Engineer: The target is tRNA (guanine(46)-N(7))-methyltransferase from Verrucomicrobiota.

Target sequence: MRATASRPEFSGRIEASYLLEYLLPRESLRALHVYFPDPWPKRKHRKNRLVNARFTELARRVLTPGGVVYLRTDDEDYFAQMTAAFAANTDFCLAEMPAELSRIMTDFEKDFLAKGVNTRRAAYQRR

Starting minibinder: MKKLFSNKDFDLYLDEDNKVLYLEEKTKKKHPSYLASKEALDAYKEIAKFYKKDYPFTFIIKNPK

Predicted complex (target, then binder):
């Protein structure tokens, strides 16, 4: 009865990956920013992390050639996962953050910096 | 900035002047955030209209601390 014979209309959970896979047109983005995705710190929950190998494929789909993914997180293990995933994807290369983008602060970044936590940052450019 | 849709889990905003689509998740969950399917599909049609009008946007995905 539930999700068996028909499409589930009862509720849909939209995560960023759904938008990237199904709703955003191919090559519709010049930049993709991912700020503080949930790190799921317990090992058994890490499969729920947004940024993984599959995410890099979705990012490649939606970015124009030369488009850039910008990552920010305060979790060191997740940052290592993010950088490893993008390093393994040959459609991306490490990029430098432009100075003006580095100086842009959102309300959340201001709040985060006021708490004294260092943010890890990286950028990857689609070939 | 224009709010394209909102529910208990997240907001989607469009800044037309800067070509920014902004997804802000409101609460931590045990699972990735959900959107009610029917209203979400209608809001996604609005997103598609903006992309058809102009070329590449910036998309920002932000989670709460």
């Amino acid at each position: 009865m539930r999700a068996t014979a028909s499409r589930p209309e009862f509720s849909g959970r939209i995560e960023a990956s759904y938008l990237l896979e199904y709703l955003l047109p191919r090559e519709s983005l010049r930049a993709l920013h991912v700020y503080f995705p949930d790190p799921w710190p317990k090992r058994k929950h890490r499969k729920n992390r947004l940024v993984n190998a599959r995410f890099t494929e979705l990012a490649r789909r939606v970015l124009t050639p030369g488009g850039v993914v910008y990552l920010r997180t305060d979790d060191e293990d997740y940052f290592a996962q993010m950088t490893a995933a993008f390093a393994a994807n040959t459609d991306f290369c490490l990029a430098e953050m432009p100075a003006e983008l580095s100086r842009i602060m959102t309300d959340f970044e201001k709040d985060f910096l006021a708490k004294g936590v260092n943010t890890r940052r990286a950028a990857y450019q689609r070939r | 900035m224009k709010k394209l849709f909102s529910n208990k889990d997240f907001d989607l905003y469009l800044d037309e002047d800067n070509k920014v689509l902004y997804l802000e998740e409101k609460t931590k969950k045990k699972h990735p955030s959900y959107l009610a399917s029917k209203e979400a599909l209608d809001a996604y049609k609005e997103i598609a209209k903006f992309y058809k009008k102009d070329y590449p946007f910036t998309f920002i995905i932000k989670n709460p601390k």

Analyst: Every structure and outcome here is a computational prediction, and none comes from an assay.

Engineer: What do T58S and F59V do together in the binder?

Analyst: Both sit in the fourth strand. T58 touches target A31, while F59 packs against target L19, L20, L24, L29 and L32 and makes backbone hydrogen bonds with A31 and H33. Predicted binding is much weaker, with no reliable pose. Valine is probably too small for that leucine cluster, though T58S may contribute.

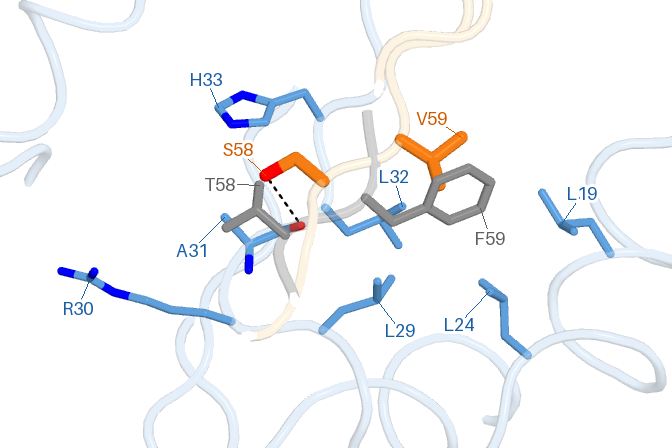
F59V and T58S near target L19, L24, L29, A31 and L32, with old side chains gray, new ones orange and target residues blue. These views use one predicted model apiece and draw its polar contacts as dashes; the text follows the consensus of the predictions, so the two can differ.

Engineer: How about the loop mutations K29R and H31Y?

Analyst: Binder K29 grazes target R13, D38 and W40, and H31 hydrogen-bonds through its backbone to target R13. The modelled interaction gets weaker. The arginine only brushes R13, and the tyrosine S11 and G12. Losing the hydrogen bond may outweigh new contacts elsewhere, including a salt bridge from binder K62 to target D111.

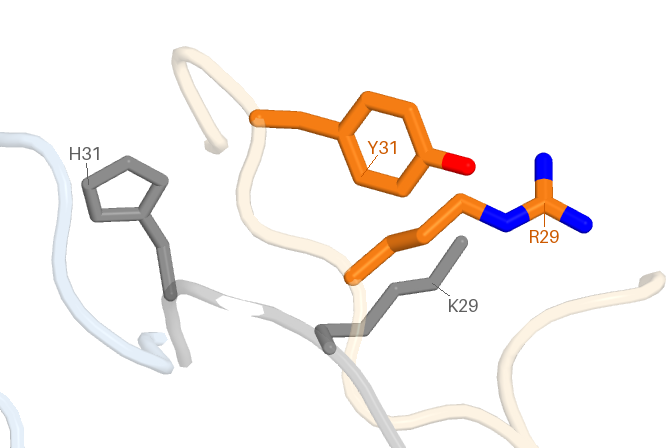
H31Y and K29R, with no target residue close enough to draw.

Engineer: And L35W with I60A?

Analyst: Binder L35, in a loop, rests on target I14, and I60, in the fourth strand, on target H33 and Y35. This mutant is expected to be a far weaker binder and has no dependable pose. Tryptophan could crowd the loop, or alanine could strip packing from the strand.

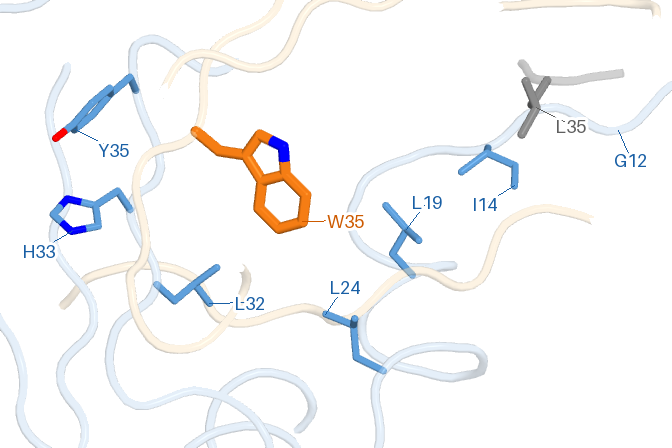
L35W overlaid on the parent's pose, with target G12 and I14.

Engineer: What if binder L35, against target I14, becomes isoleucine?

Analyst: L35I is expected to hurt here. The side chain now meets target S11 instead, suggesting that the loop settles differently and gives up a hydrophobic contact.

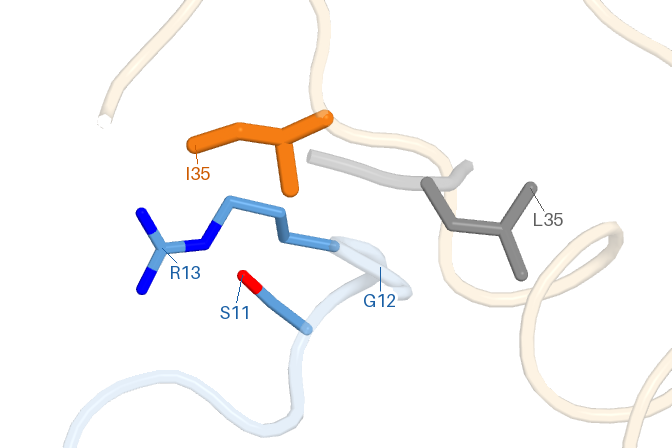
L35I beside target S11, G12 and R13.

Engineer: Next door is Y34F.

Analyst: Binder Y34 only skims target G12, R13 and I14. Without its hydroxyl, predicted binding is weaker. Phenylalanine actually packs more closely against G12 and R13, so the contacts don't explain the loss.

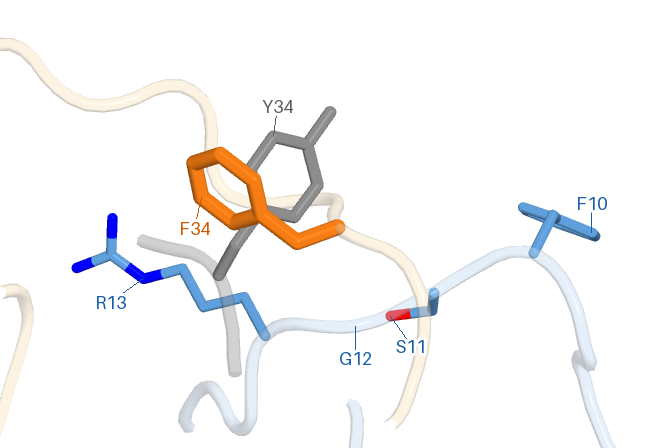
Y34F near target F10, S11, G12 and R13.

Engineer: Suppose Y34F comes with F57N.

Analyst: Besides Y34's light contacts, this involves binder F57, whose backbone pairs with target S28 and R30 at the start of the fourth strand. The modelled interaction gets much weaker, and no convincing pose emerges. The loss exceeds that of Y34F alone, perhaps because polar asparagine supports a strand poorly.

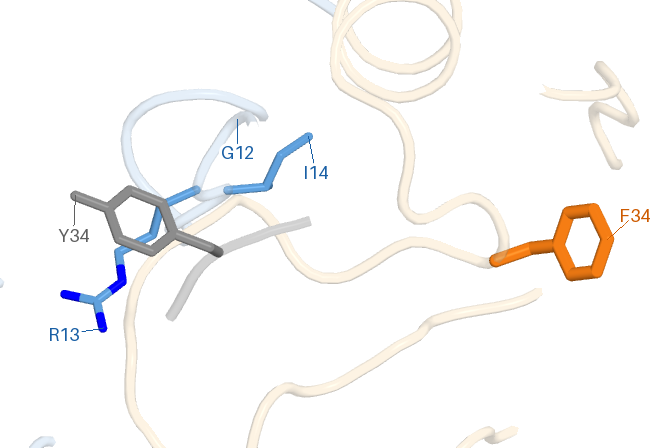
Y34F overlaid on the parent's pose, with target G12, R13 and I14.

Engineer: What about F57M with K65R?

Analyst: Binder F57 makes those backbone bonds, while the terminal K65 touches target F36 and F112 and forms a salt bridge with D74. Predicted binding is stronger, so this becomes the parent. M57 keeps the bonds and adds packing on target L29, which a flexible hydrophobic chain may reach more easily. R65 retains F36 and the salt bridge. Either mutation could be responsible.

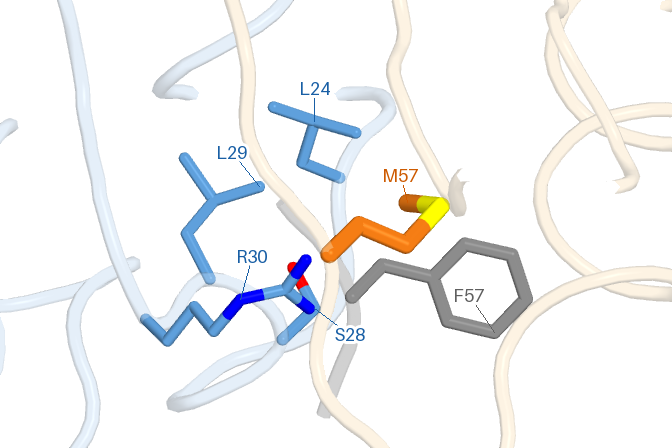
F57M beside target L24, S28, L29 and R30.

Engineer: How does that parent take Y51H and I60S?

Analyst: Binder Y51, in a loop, lies against target P25 and S28 and hydrogen-bonds to the backbone of E27. I60 touches target H33, Y35 and E109. The pair is expected to hurt badly, leaving the binder without a trustworthy placement. Histidine may lack tyrosine's reach, and serine removes hydrophobic bulk, much as alanine did at 60.

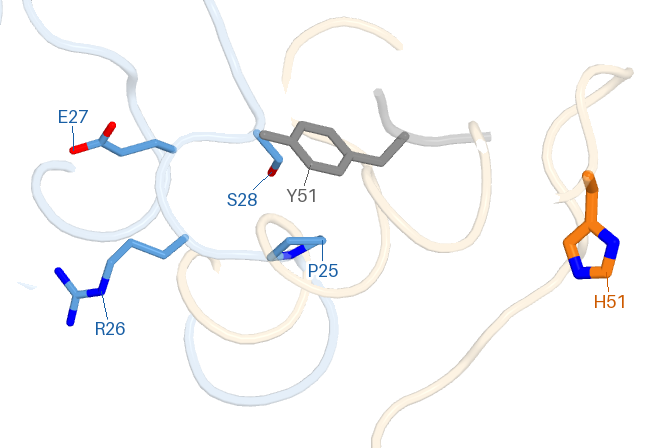
Y51H overlaid on the parent's pose, with target P25, E27 and S28.

Engineer: And L35N with P56Y?

Analyst: In this parent, binder L35 just grazes target S11 and G12. P56, immediately before the fourth strand, packs on target L29, R30 and T64, with a backbone bond to R30. The modelled interaction is far weaker, with no settled pose. Proline's rigid ring may position the strand, although the polar residue at 35 could also matter.

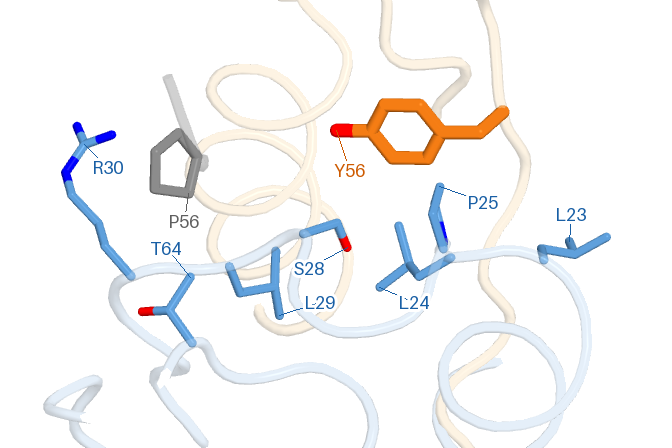
P56Y overlaid on the parent's pose, with target L29, R30 and T64.

Engineer: What does K30Y do alone?

Analyst: Binder K30 is a loop residue in faint contact with target W40. The mutant is expected to be a much weaker binder, and its pose is uncertain. So marginal a contact doesn't account for that.

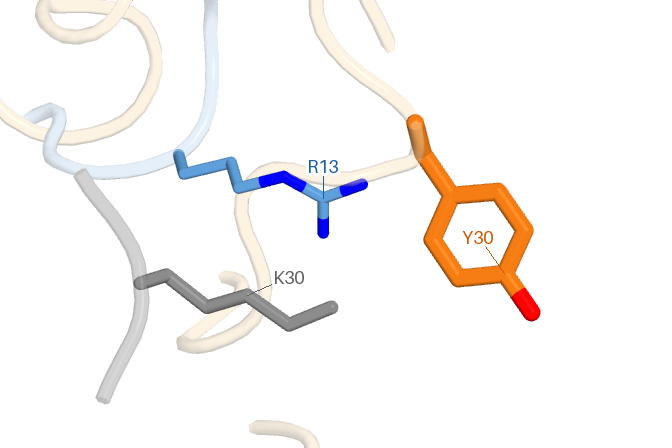
K30Y overlaid on the parent's pose, with target R13.

Engineer: How about A36S?

Analyst: Binder A36, just before the first helix, has no consistent target contact. The modelled interaction gets stronger, and the mutation is carried forward. Serine only brushes target F10, but hydrogen bonds appear from binder T58 to target R30 and from binder R65 to the backbone of target K115. The benefit may be indirect, with the hydroxyl steadying the start of the helix.

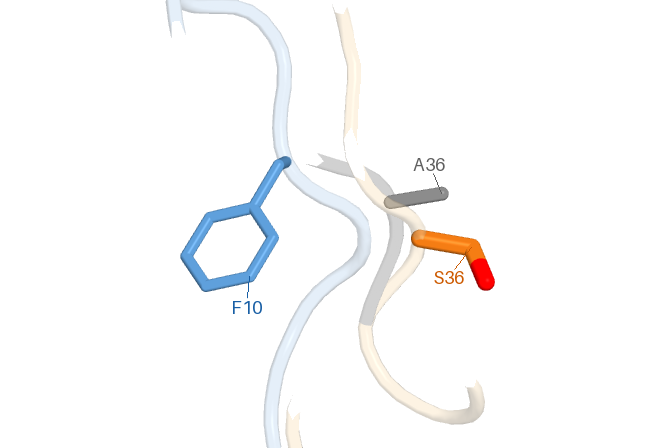
A36S beside target F10.

Engineer: Back in the fourth strand, what about K62I?

Analyst: Binder K62 lies against target F112. Predicted binding is weaker. Isoleucine touches target Y35, F108 and F112, but binder S33 loses its backbone bond with target I14, N63 leaves target P37, and R65 loses its bond to target K115. The branched side chain may gain local packing by shifting the rest of the binder.

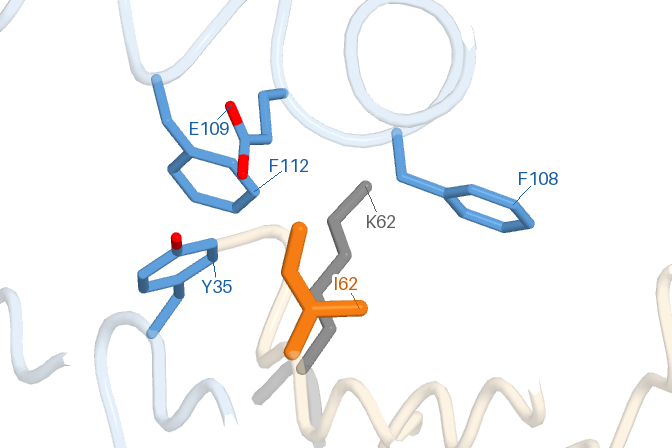
K62I among target Y35, F108, E109 and F112.

Engineer: What does L35I do in the current parent, where the leucine sits on target I14?

Analyst: Predicted binding is about the same, so the parent stays. This time isoleucine keeps I14 and adds a backbone bond with target G12, while binder F5 also reaches I14. The effect of this swap seems to depend on the surrounding sequence.

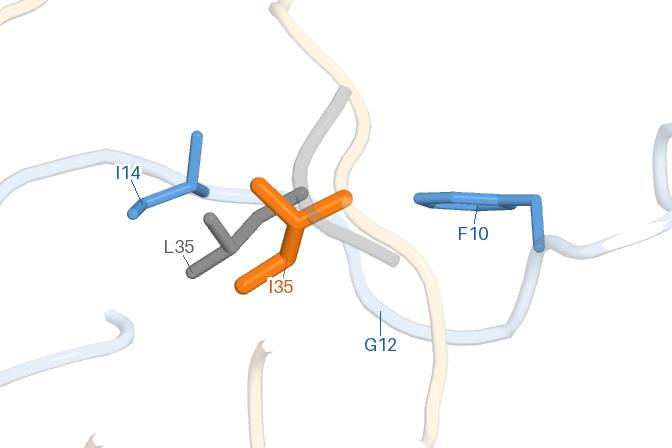
L35I with target F10, G12 and I14.

Engineer: And L23V with L35F?

Analyst: Binder L23, in the third strand, packs on target A16, and L35 on target I14. Together they are expected to hurt. Phenylalanine keeps I14, but valine barely reaches target L19, and binder M57 loses target L29. The shorter side chain at 23 may leave a gap, though neither mutation is isolated.

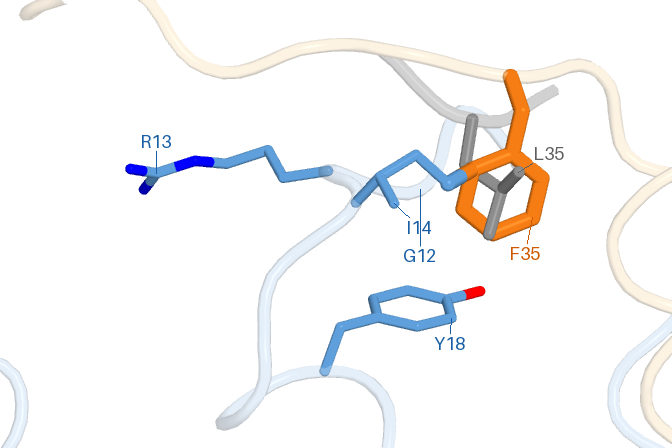
L35F near target G12, R13, I14 and Y18.

Engineer: What happens with P56K and P64W?

Analyst: Binder P56 nestles against target L29, R30 and T64, while P64, in the tail, skims target F36. The modelled interaction gets much weaker. Lysine keeps T64 and hydrogen-bonds to target E27 and R30, but tryptophan finds no lasting partner. Binder M57 loses target L29, T58 its bond to R30, and R65 its packing on F36. Removing prolines from both ends plausibly loosens the strand.

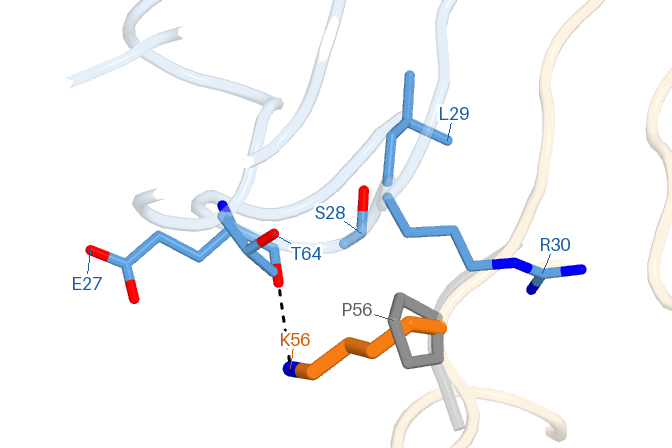
P56K near target E27, L29, R30 and T64.

Engineer: How about L35I with A43I?

Analyst: Binder L35 rests on target I14, and A43, in the first helix, hardly reaches target L23. This mutant is expected to be a stronger binder and becomes the parent. I35 keeps I14, I43 packs against target L23, and the binder's own L23 gains target L19. Since L35I alone was neutral in the same parent, the likely source is A43I filling hydrophobic space, possibly helped by I35.

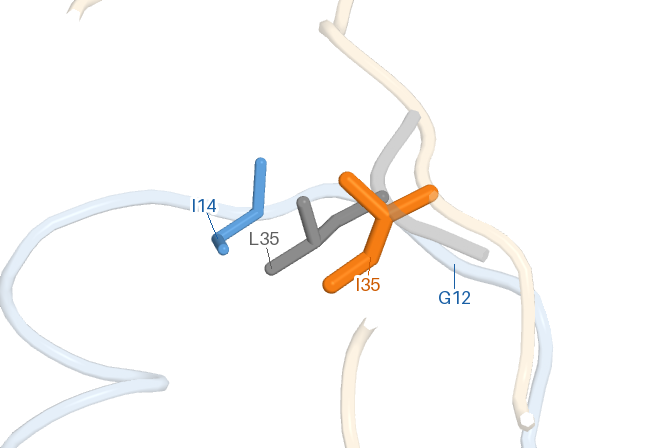
L35I beside target G12 and I14.

Engineer: And K30Y with K62Q?

Analyst: Binder K30 now packs on target W40, and K62 on target F108. Predicted binding is essentially unchanged, so neither is kept. Tyrosine touches W40 and both packs against and hydrogen-bonds to target R13, while glutamine meets target Y35 and F112. The earlier penalty for K30Y doesn't recur, but the parent and the accompanying mutation both differ, so the cause is unclear.

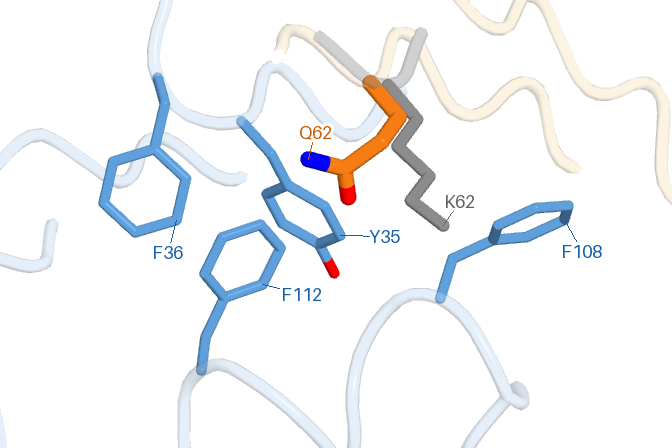
K62Q among target Y35, F36, F108 and F112.

Engineer: Which design comes out best overall?

Analyst: The one carrying L35I, A36S, A43I, F57M and K65R. Its predicted binding is far stronger than the starting design's, and its interface is modelled with confidence.

Its sequence: MKKLFSNKDFDLYLDEDNKVLYLEEKTKKKHPSYISSKEALDIYKEIAKFYKKDYPMTFIIKNPR

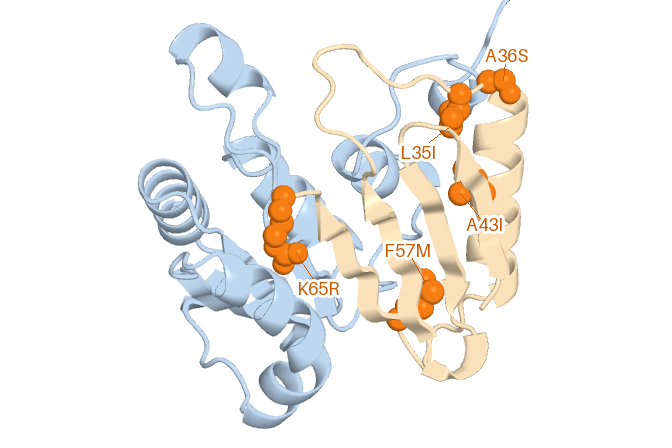
The final complex, with the target pale blue, the binder pale orange and the mutated side chains as orange spheres.

Engineer: So what does this target want from a binder?

Analyst: The predictions favor a strand, binder residues 57 to 63, whose backbone pairs along target S28 to Y35. Its side chains are largely hydrophobic: M57 on target L29, a large aromatic at 59 in the leucine cluster, I60 on target H33, and I61 on target A16 and V34. Proline at 56 and tyrosine at 51 flank that strand, and a positive residue at 65 lies along target F36 and F112.

They also favor aliphatic packing from binder 23, 35 and 43 onto target A16 and L19, I14, and L23 respectively, along with tyrosine at 34 and serine at 36.

They disfavor shrinking 23, 59 or 60, putting asparagine at 57 and replacing proline 56, though all of that evidence comes from double mutants. Extra local contacts are no guarantee either: isoleucine at 62 and phenylalanine at 34 both add packing, yet each weakens predicted binding.